# Mutating a minibinder against a protein repair methyltransferase

The target is protein-L-isoaspartate(D-aspartate) O-methyltransferase from Puccinia striiformis f. sp. tritici.

Target sequence: MPTKTDLSRSIGFGATISAPHMHANALENLLPFLKPGARVLDVGSGSGYMVACFHHLVKGPAPGSSPPAIGFVLGIEHIPELARQSIDNLKKDGLGPSLENSEINVFNEDGRDPDPRHGGAWDVIHVGAAAPTIPDALLYQLNTPGRMFIPVGEDDQAIYQIDKHEDGSITQHKLYGVRYVPLTSQETQLNSIDL

Starting binder: MSKFLKELKDYPDLSEKEKFKLFIRFLDDLFSGGGDDDEFDEELDEFLDDFKDFLKDNGYDYWAERLAAVFRVMYKLAKEEYDAENDN

Predicted starting complex, target first:
């Protein structure tokens, strides 16, 4: 079970980092890739909030293509009850039609090695739970160009931005720490790593 | 028009970090300001209408509806976390 979520936080001035804050950071970072027609993978999709956000950003046809690529969001959750709960949450938000037409799917499986039958070629991979290292299968399935947003580490966790460029080269940027950053501390400096 | 829409209009060159801080402050103000659920929902709808108009006025017509929908999802998340902390 890879996921630890930091859900026991408060919201407010001077408070701990909250789930809305973490969601906002991910959306802001990934926004250049979240265009109509994009394919998005959400690993450790939890209660489905990020799946819903991604869907709203990528739904509909890619402009200027024939036939147009249609936006697709796949949530993968290792815990079966949470996967079912996320589907219920999506329906409560009025996204039942999107589930029925397969613009959104949520599957209970191991998100570190997504089933290739989902099609791969993800423009965006968002990982909602810390992984000890960056999974090779996710890097392989990332599109060119594509971006992955992933918390990495065990004791010292940080968010990494992974860019796969059109030529297949990969760059890594360490953005900020997530476990050891107090509410009153400044964000960690970004780091670049060529691969 | 809310204070946060005014700041977005008055300071279009804000960095991504500064825009993020405004978003978080807006969420905090919504929850700190209180009001009943009906009044709160009316304030959100009015804010989202102004937010969409701001985006359209600045050339983001296509994104206006999409970003407003994302904002509503994030608002639900923030409200559910707030309610869970204050109902127990």
């Amino acid at each position: 079970m890879p996921t630890k979520t930091d859900l026991s936080r408060s919201i407010g001035f001077g408070a701990t980092i909250s789930a809305p804050h973490m969601h906002a950071n991910a959306l802001e970072n990934l926004l250049p890739f979240l265009k109509p027609g994009a394919r998005v993978l959400d690993v450790g999709s939890g209660s489905g909030y990020m799946v819903a956000c991604f869907h709203h950003l990528v739904k509909g046809p890619a402009p200027g293509s024939s036939p147009p690529a249609i936006g697709f969001v796949l949530g993968i959750e290792h815990i079966p009850e949470l996967a079912r709960q996320s589907i219920d949450n999506l329906k409560k938000d009025g996204l039942g039609p999107s589930l029925e037409n397969s613009e959104i799917n949520v599957f209970n499986e191991d998100g570190r090695d997504p089933d290739p039958r989902h099609g791969g070629a993800w423009d965006v991979i968002h990982v909602g739970a810390a992984a000890p290292t960056i999974p090779d299968a996710l890097l392989y399935q990332l599109n060119t160009p594509g971006r992955m947003f992933i918390p990495v580490g065990e004791d010292d966790q940080a968010i990494y931005q992974i860019d796969k460029h059109e030529d297949g080269s990969i760059t890594q940027h360490k953005l900020y720490g997530v476990r050891y950053v107090p509410l009153t501390s400044q964000e960690t400096q970004l780091n670049s790593i060529d691969l | 028009m809310s204070k946060f829409l005014k700041e977005l209009k008055d300071y279009p060159d804000l960095s991504e970090k500064e825009k993020f801080k405004l978003f978080i402050r807006f969420l905090d103000d919504l929850f700190s300001g209180g009001g009943d659920d009906d009044e709160f929902d009316e304030e959100l709808d009015e804010f989202l209408d102004d937010f969409k108009d701001f985006l359209k006025d600045n050339g983001y017509d296509y994104w206006a509806e999409r970003l407003a929908a994302v904002f509503r999802v994030m608002y639900k998340l923030a409200k559910e976390e707030y309610d869970a902390e204050n109902d127990n």

Every structure and change in binding described here is a computed prediction, not a measurement.

1. With the starting binder as our template, is the R66E and K76Y variant going to bind worse? Yes, far worse, by prediction. The binder's R66 hydrogen-bonds to the backbone of target H56 and K59, and its K76 forms a salt bridge with target D93. Without them, the binder cannot be placed reliably. Losing these polar links may be the cause, but we cannot divide the blame between the mutations.

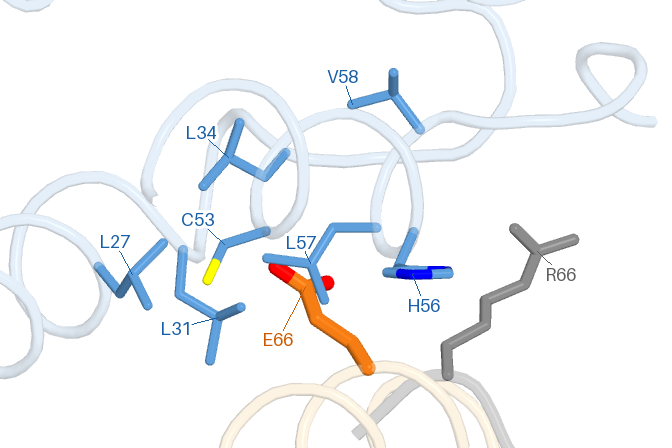
R66E laid onto the template's pose near target H56 and L57, with the old side chain gray, the new one orange and target residues blue. Here and below, any dashes link polar atoms that lie close in one sampled model; the discussion ignores those that don't recur across predictions.

2. Would a variant with L27V and V73K outcompete the template? No, it is predicted to lose. Binder L27 has no stable contact, whereas V73 rests against target Y49, A52 and C53. The variant's position on the target is uncertain. Burying lysine's charge is the likelier problem, though L27V could also disturb the binder's fold.

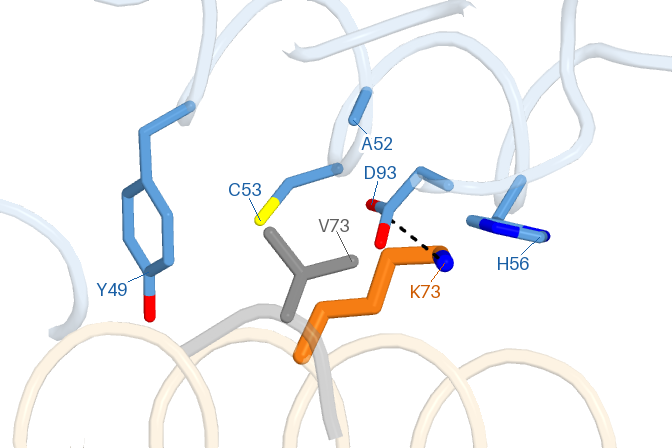
V73K beside target Y49, A52 and C53.

3. Would the binder bind better or worse after R25F? Neither; predicted binding is similar. The arginine has no lasting partner, while phenylalanine reaches target L7. However, the binder shifts and its L77 leaves target A19, so gain and loss may cancel. The template stays.

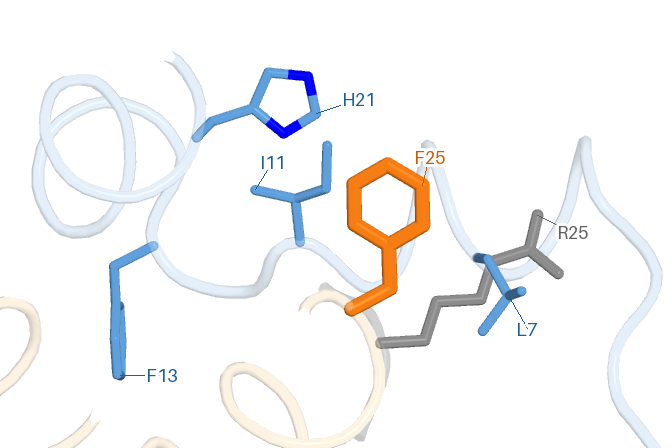
R25F with target L7, I11 and F13.

4. Suppose we introduce L77K. Is binding predicted to drop? Yes, it is. The leucine sits among target A19, P20, H23 and Y49, and with lysine no convincing bound arrangement emerges. This partly nonpolar pocket seems a poor home for a long, positively charged side chain.

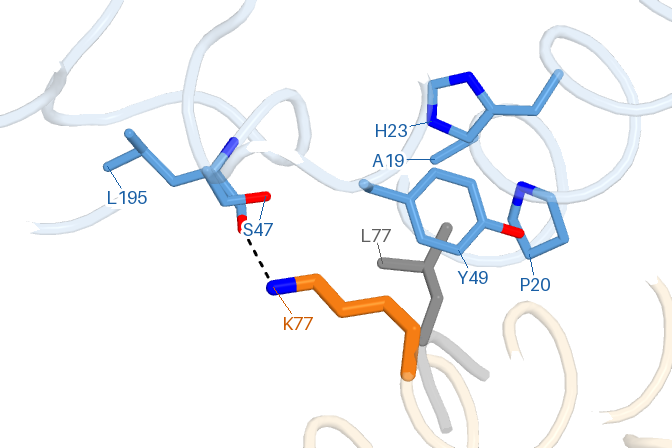
L77K among target A19, P20, H23 and Y49.

5. Is the I24M variant going to bind worse? No, it is predicted to bind better. Isoleucine makes no consistent contact, but methionine, longer and unbranched, reaches target A24. The binder moves, bringing its K17 against target E28, while its R66 loses the hydrogen bond to target H56 and its E81 leaves target A19. The added reach plausibly outweighs those losses, and I24M enters the template.

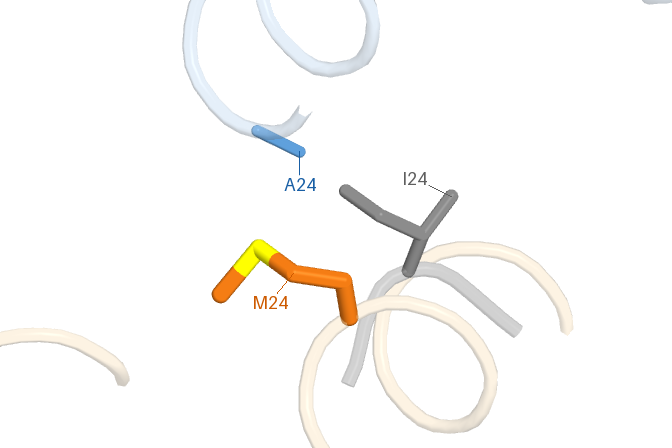
I24M near target A24, with the old binder laid onto the new pose.

6. Would the A69G variant outcompete the template? Yes, the prediction suggests it would. Alanine lies against target H56, which glycine only grazes, and the binder repositions. Removing a methyl group might let the helix settle more comfortably, but the contacts do not explain the gain. We keep A69G.

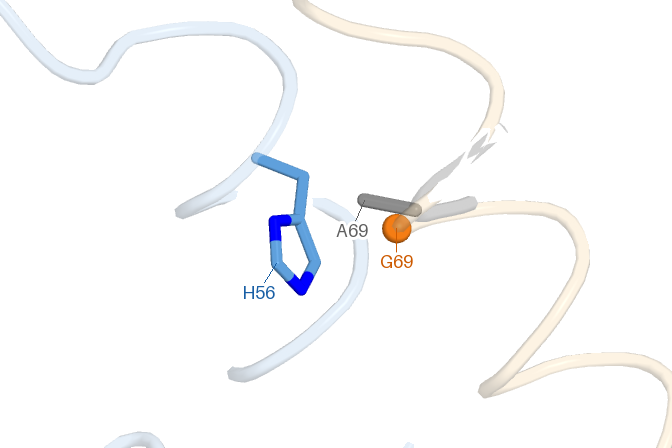
A69G beside target H56.

7. Would binding be better or worse after E16M and F51L? Better, as modelled. Binder E16 hardly reaches target L31, whereas methionine gives that leucine a nonpolar partner, even as binder F20 leaves it. Binder M24 adds target P20, and binder R66 regains its bond to target H56. Position 51 stays off the interface, so E16M is the more obvious explanation, though it is not tested alone. Both mutations carry forward.

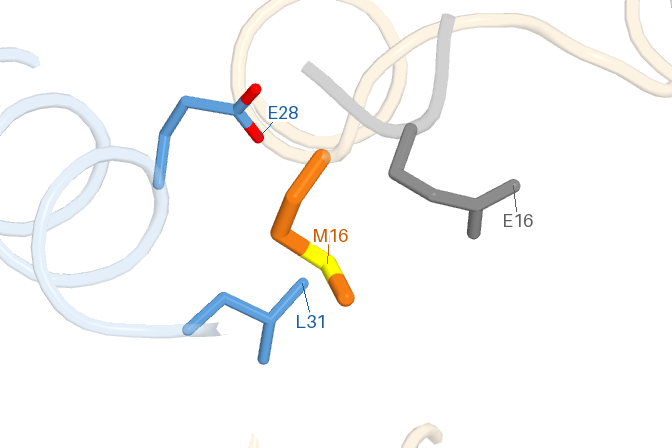
E16M near target E28 and L31, with the old binder laid onto the new pose.

8. Assume M74L and L77E are introduced together. Is binding predicted to drop? No, it is predicted to rise. Binder position 74 trades target H23 and A24 for L27 and C53. At 77, glutamate keeps leucine's contacts with target P20, H23 and Y49, adds A19, and hydrogen-bonds to H23. Binder D28 also bonds to target H21. Unlike the lysine tried earlier, glutamate can accept a hydrogen bond from histidine, which may be why this charge fits. Either mutation could supply the gain, and both join the template.

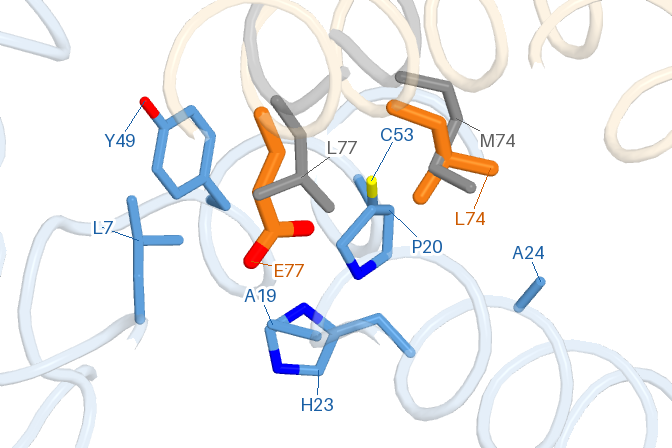
L77E and M74L with target P20, H23, A24, Y49 and C53.

9. Is the variant with D37I and E80D going to bind worse? No, better, according to the prediction. The shorter aspartate retains the hydrogen bond to target Y49 and now also nestles against it; binder position 37 has no steady contact either way. Binder K21 gains a salt bridge with target E28, and binder E81 bonds to the backbone of target S18 while leaving P20. These gains may outweigh binder R66's lost bonds to target H56 and L57. We keep both mutations without knowing their separate shares.

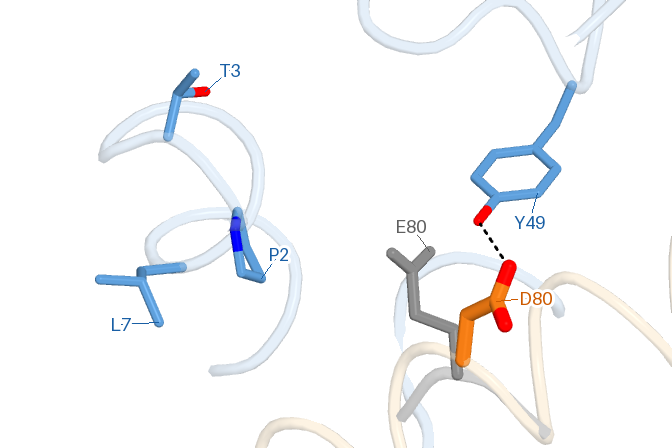
E80D with target Y49 and L7.

10. Would a variant carrying V70A and A84L outcompete the template? No, it would be expected to lose. Binder V70 spans target C53 and L57, but alanine reaches only L57, and position 84 finds no partner before or after. The binder shifts, and despite new contacts for its R66 and L74, its E81 lets go of target I17, S18 and A19. An underfilled space at 70 is a reasonable suspect.

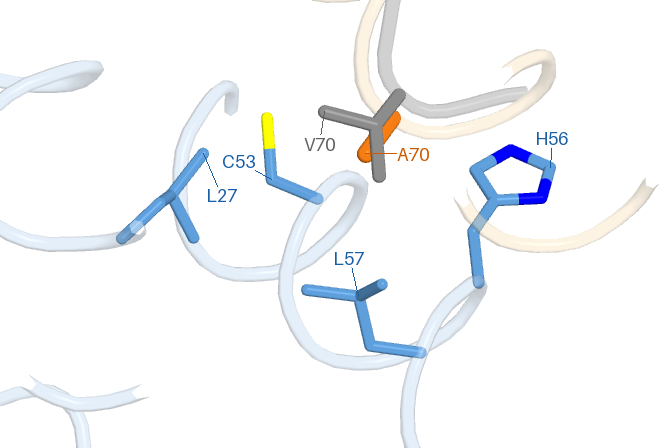
V70A beside target C53 and L57.

11. Would the binder do better or worse with M24Q and F31L? Far worse, the prediction says. Binder M24 covers target P20, H21 and A24; glutamine keeps only A24, although it hydrogen-bonds to N25. At binder position 31, leucine meets target P20 and H21 but gives up phenylalanine's contact with I17. Binder E81 also loses target I17 and S18, and binder E77 stops packing against target H23. The new contacts apparently cannot replace the old ones, though either mutation could be responsible.

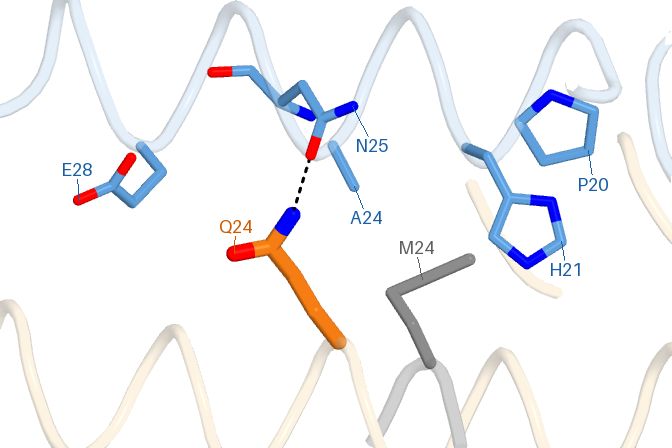
M24Q among target P20, H21, A24 and N25.

12. Suppose we make K21D. Is binding predicted to fall? No, it is predicted to stay level. A salt bridge with target E28 becomes a close approach of like charges, which ordinarily costs something. But binder K17 now forms its own salt bridge with E28, perhaps compensating. The template retains K21.

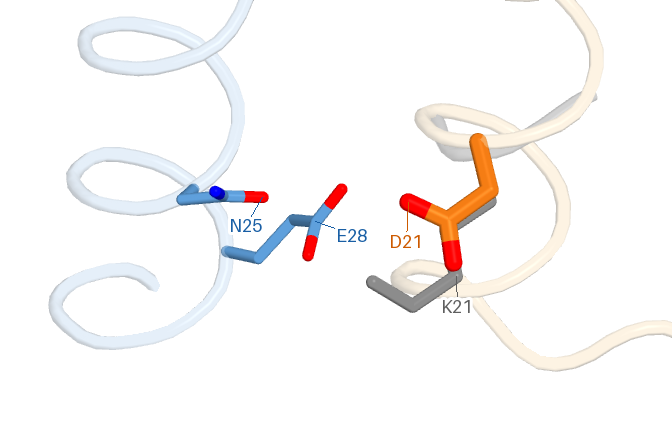
K21D near target N25 and E28.

13. Is the F20I variant going to bind worse? No, about equally, as computed. Phenylalanine touches target L27 and E28, and isoleucine keeps only E28. Binder M16 loses target L31, while binder E81 exchanges target I17 and S18 for P20. The contacts leave it unclear why these losses are tolerated. F20 stays.

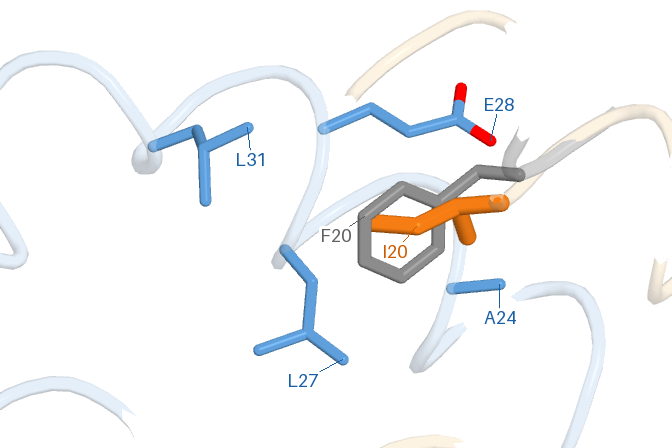
F20I with target L27, E28 and L31.

14. Would the L74F variant outcompete the template? No, it is predicted to lose. In the template, binder L74 leans on target L27; phenylalanine adds P20, H23, A24 and C53. Yet the binder shifts, and although its F20 and M24 gain contacts, its M16 leaves target L31 and its K17 and K21 lose interactions with target E28. The bulky ring may improve local packing at the expense of the overall fit.

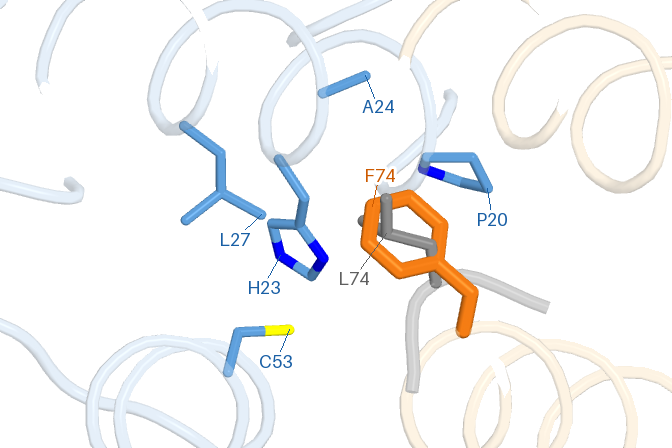
L74F among target P20, H23, A24, L27 and C53.

15. Would binding be better or worse after K76R and E85Y? Neither; it is expected to be similar. Binder K76 lies against target D93, whereas arginine merely brushes D93 and Y49. Binder E85 skims target S10 and T16, and tyrosine finds no stable partner. Binder L74 also loses target L27. Neither larger side chain seems to add anything useful, and neither is kept.

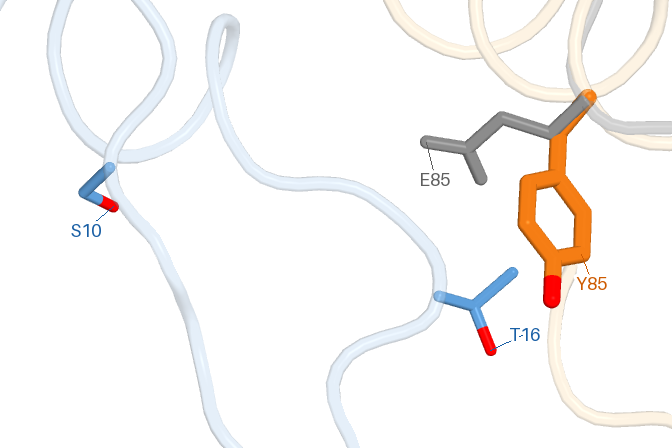
E85Y near target S10 and T16.

16. Assume V70T and E85D are introduced. Is binding predicted to drop? Yes, it is. Threonine keeps valine's contact with target C53 but loses L57, while binder position 85 swaps faint contacts with target S10 and T16 for one with R9. Binder R66 gains target P36 and L57, but binder E81 loses target I17 and S18. Threonine is about valine's size, so its hydroxyl may be unwelcome here, although E85D could contribute.

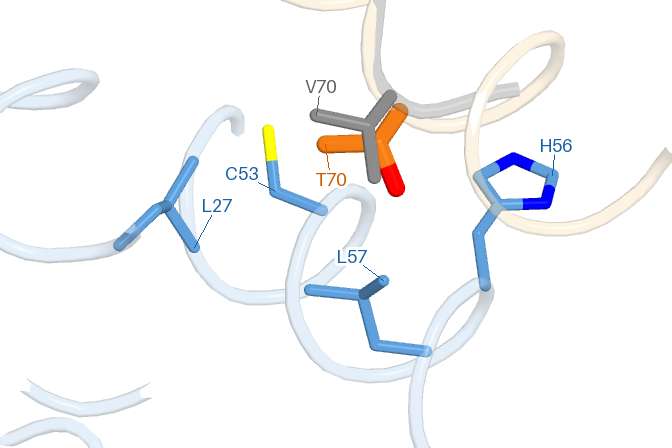
V70T beside target C53 and L57.

The best design is the template left by trial 9, predicted to bind far better than the start, with a confidently modelled interface. It carries E16M, I24M, D37I, F51L, A69G, M74L, L77E and E80D.

Final binder: MSKFLKELKDYPDLSMKEKFKLFMRFLDDLFSGGGDIDEFDEELDEFLDDLKDFLKDNGYDYWAERLAGVFRVLYKEAKDEYDAENDN

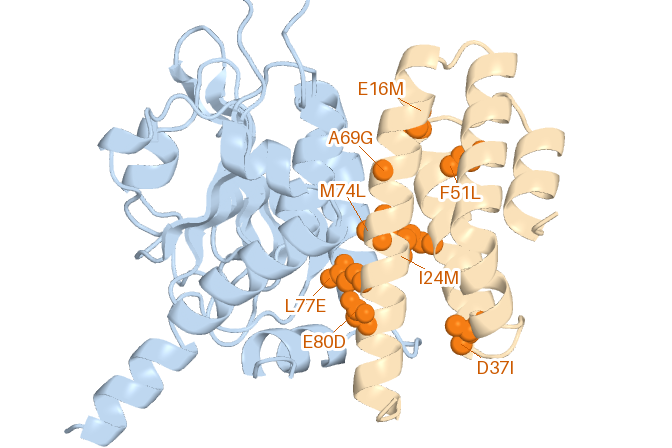
The final complex, with the target pale blue, the binder pale orange and side chains that differ from the start as orange spheres.

So what does this target want from a binder? On the binder's fourth helix, the predictions favor modestly sized nonpolar side chains, V70, V73 and L74, against target L27, Y49, A52, C53 and L57, with glycine at binder position 69. Further along, they favor acidic residues with hydrogen-bond partners: E77 for target H23, D80 for target Y49, and E81 for the backbone of target S18 and A19.

On the second helix, they favor nonpolar reach: M16 toward target L31, M24 across target P20, H21 and A24, and F31 against target I17. Binder D28 pairs with target H21, and a lysine at either 17 or 21 seems able to serve target E28.

The predictions disfavor lysine at binder position 77 and phenylalanine at 74. Less certainly, because the mutations come in pairs, they argue against lysine at 73, a smaller or more polar residue at 70, M24Q with F31L, and R66E with K76Y. They reward an added contact when it suits the rest of the interface, so judge each side chain by what its neighbours gain and lose as well.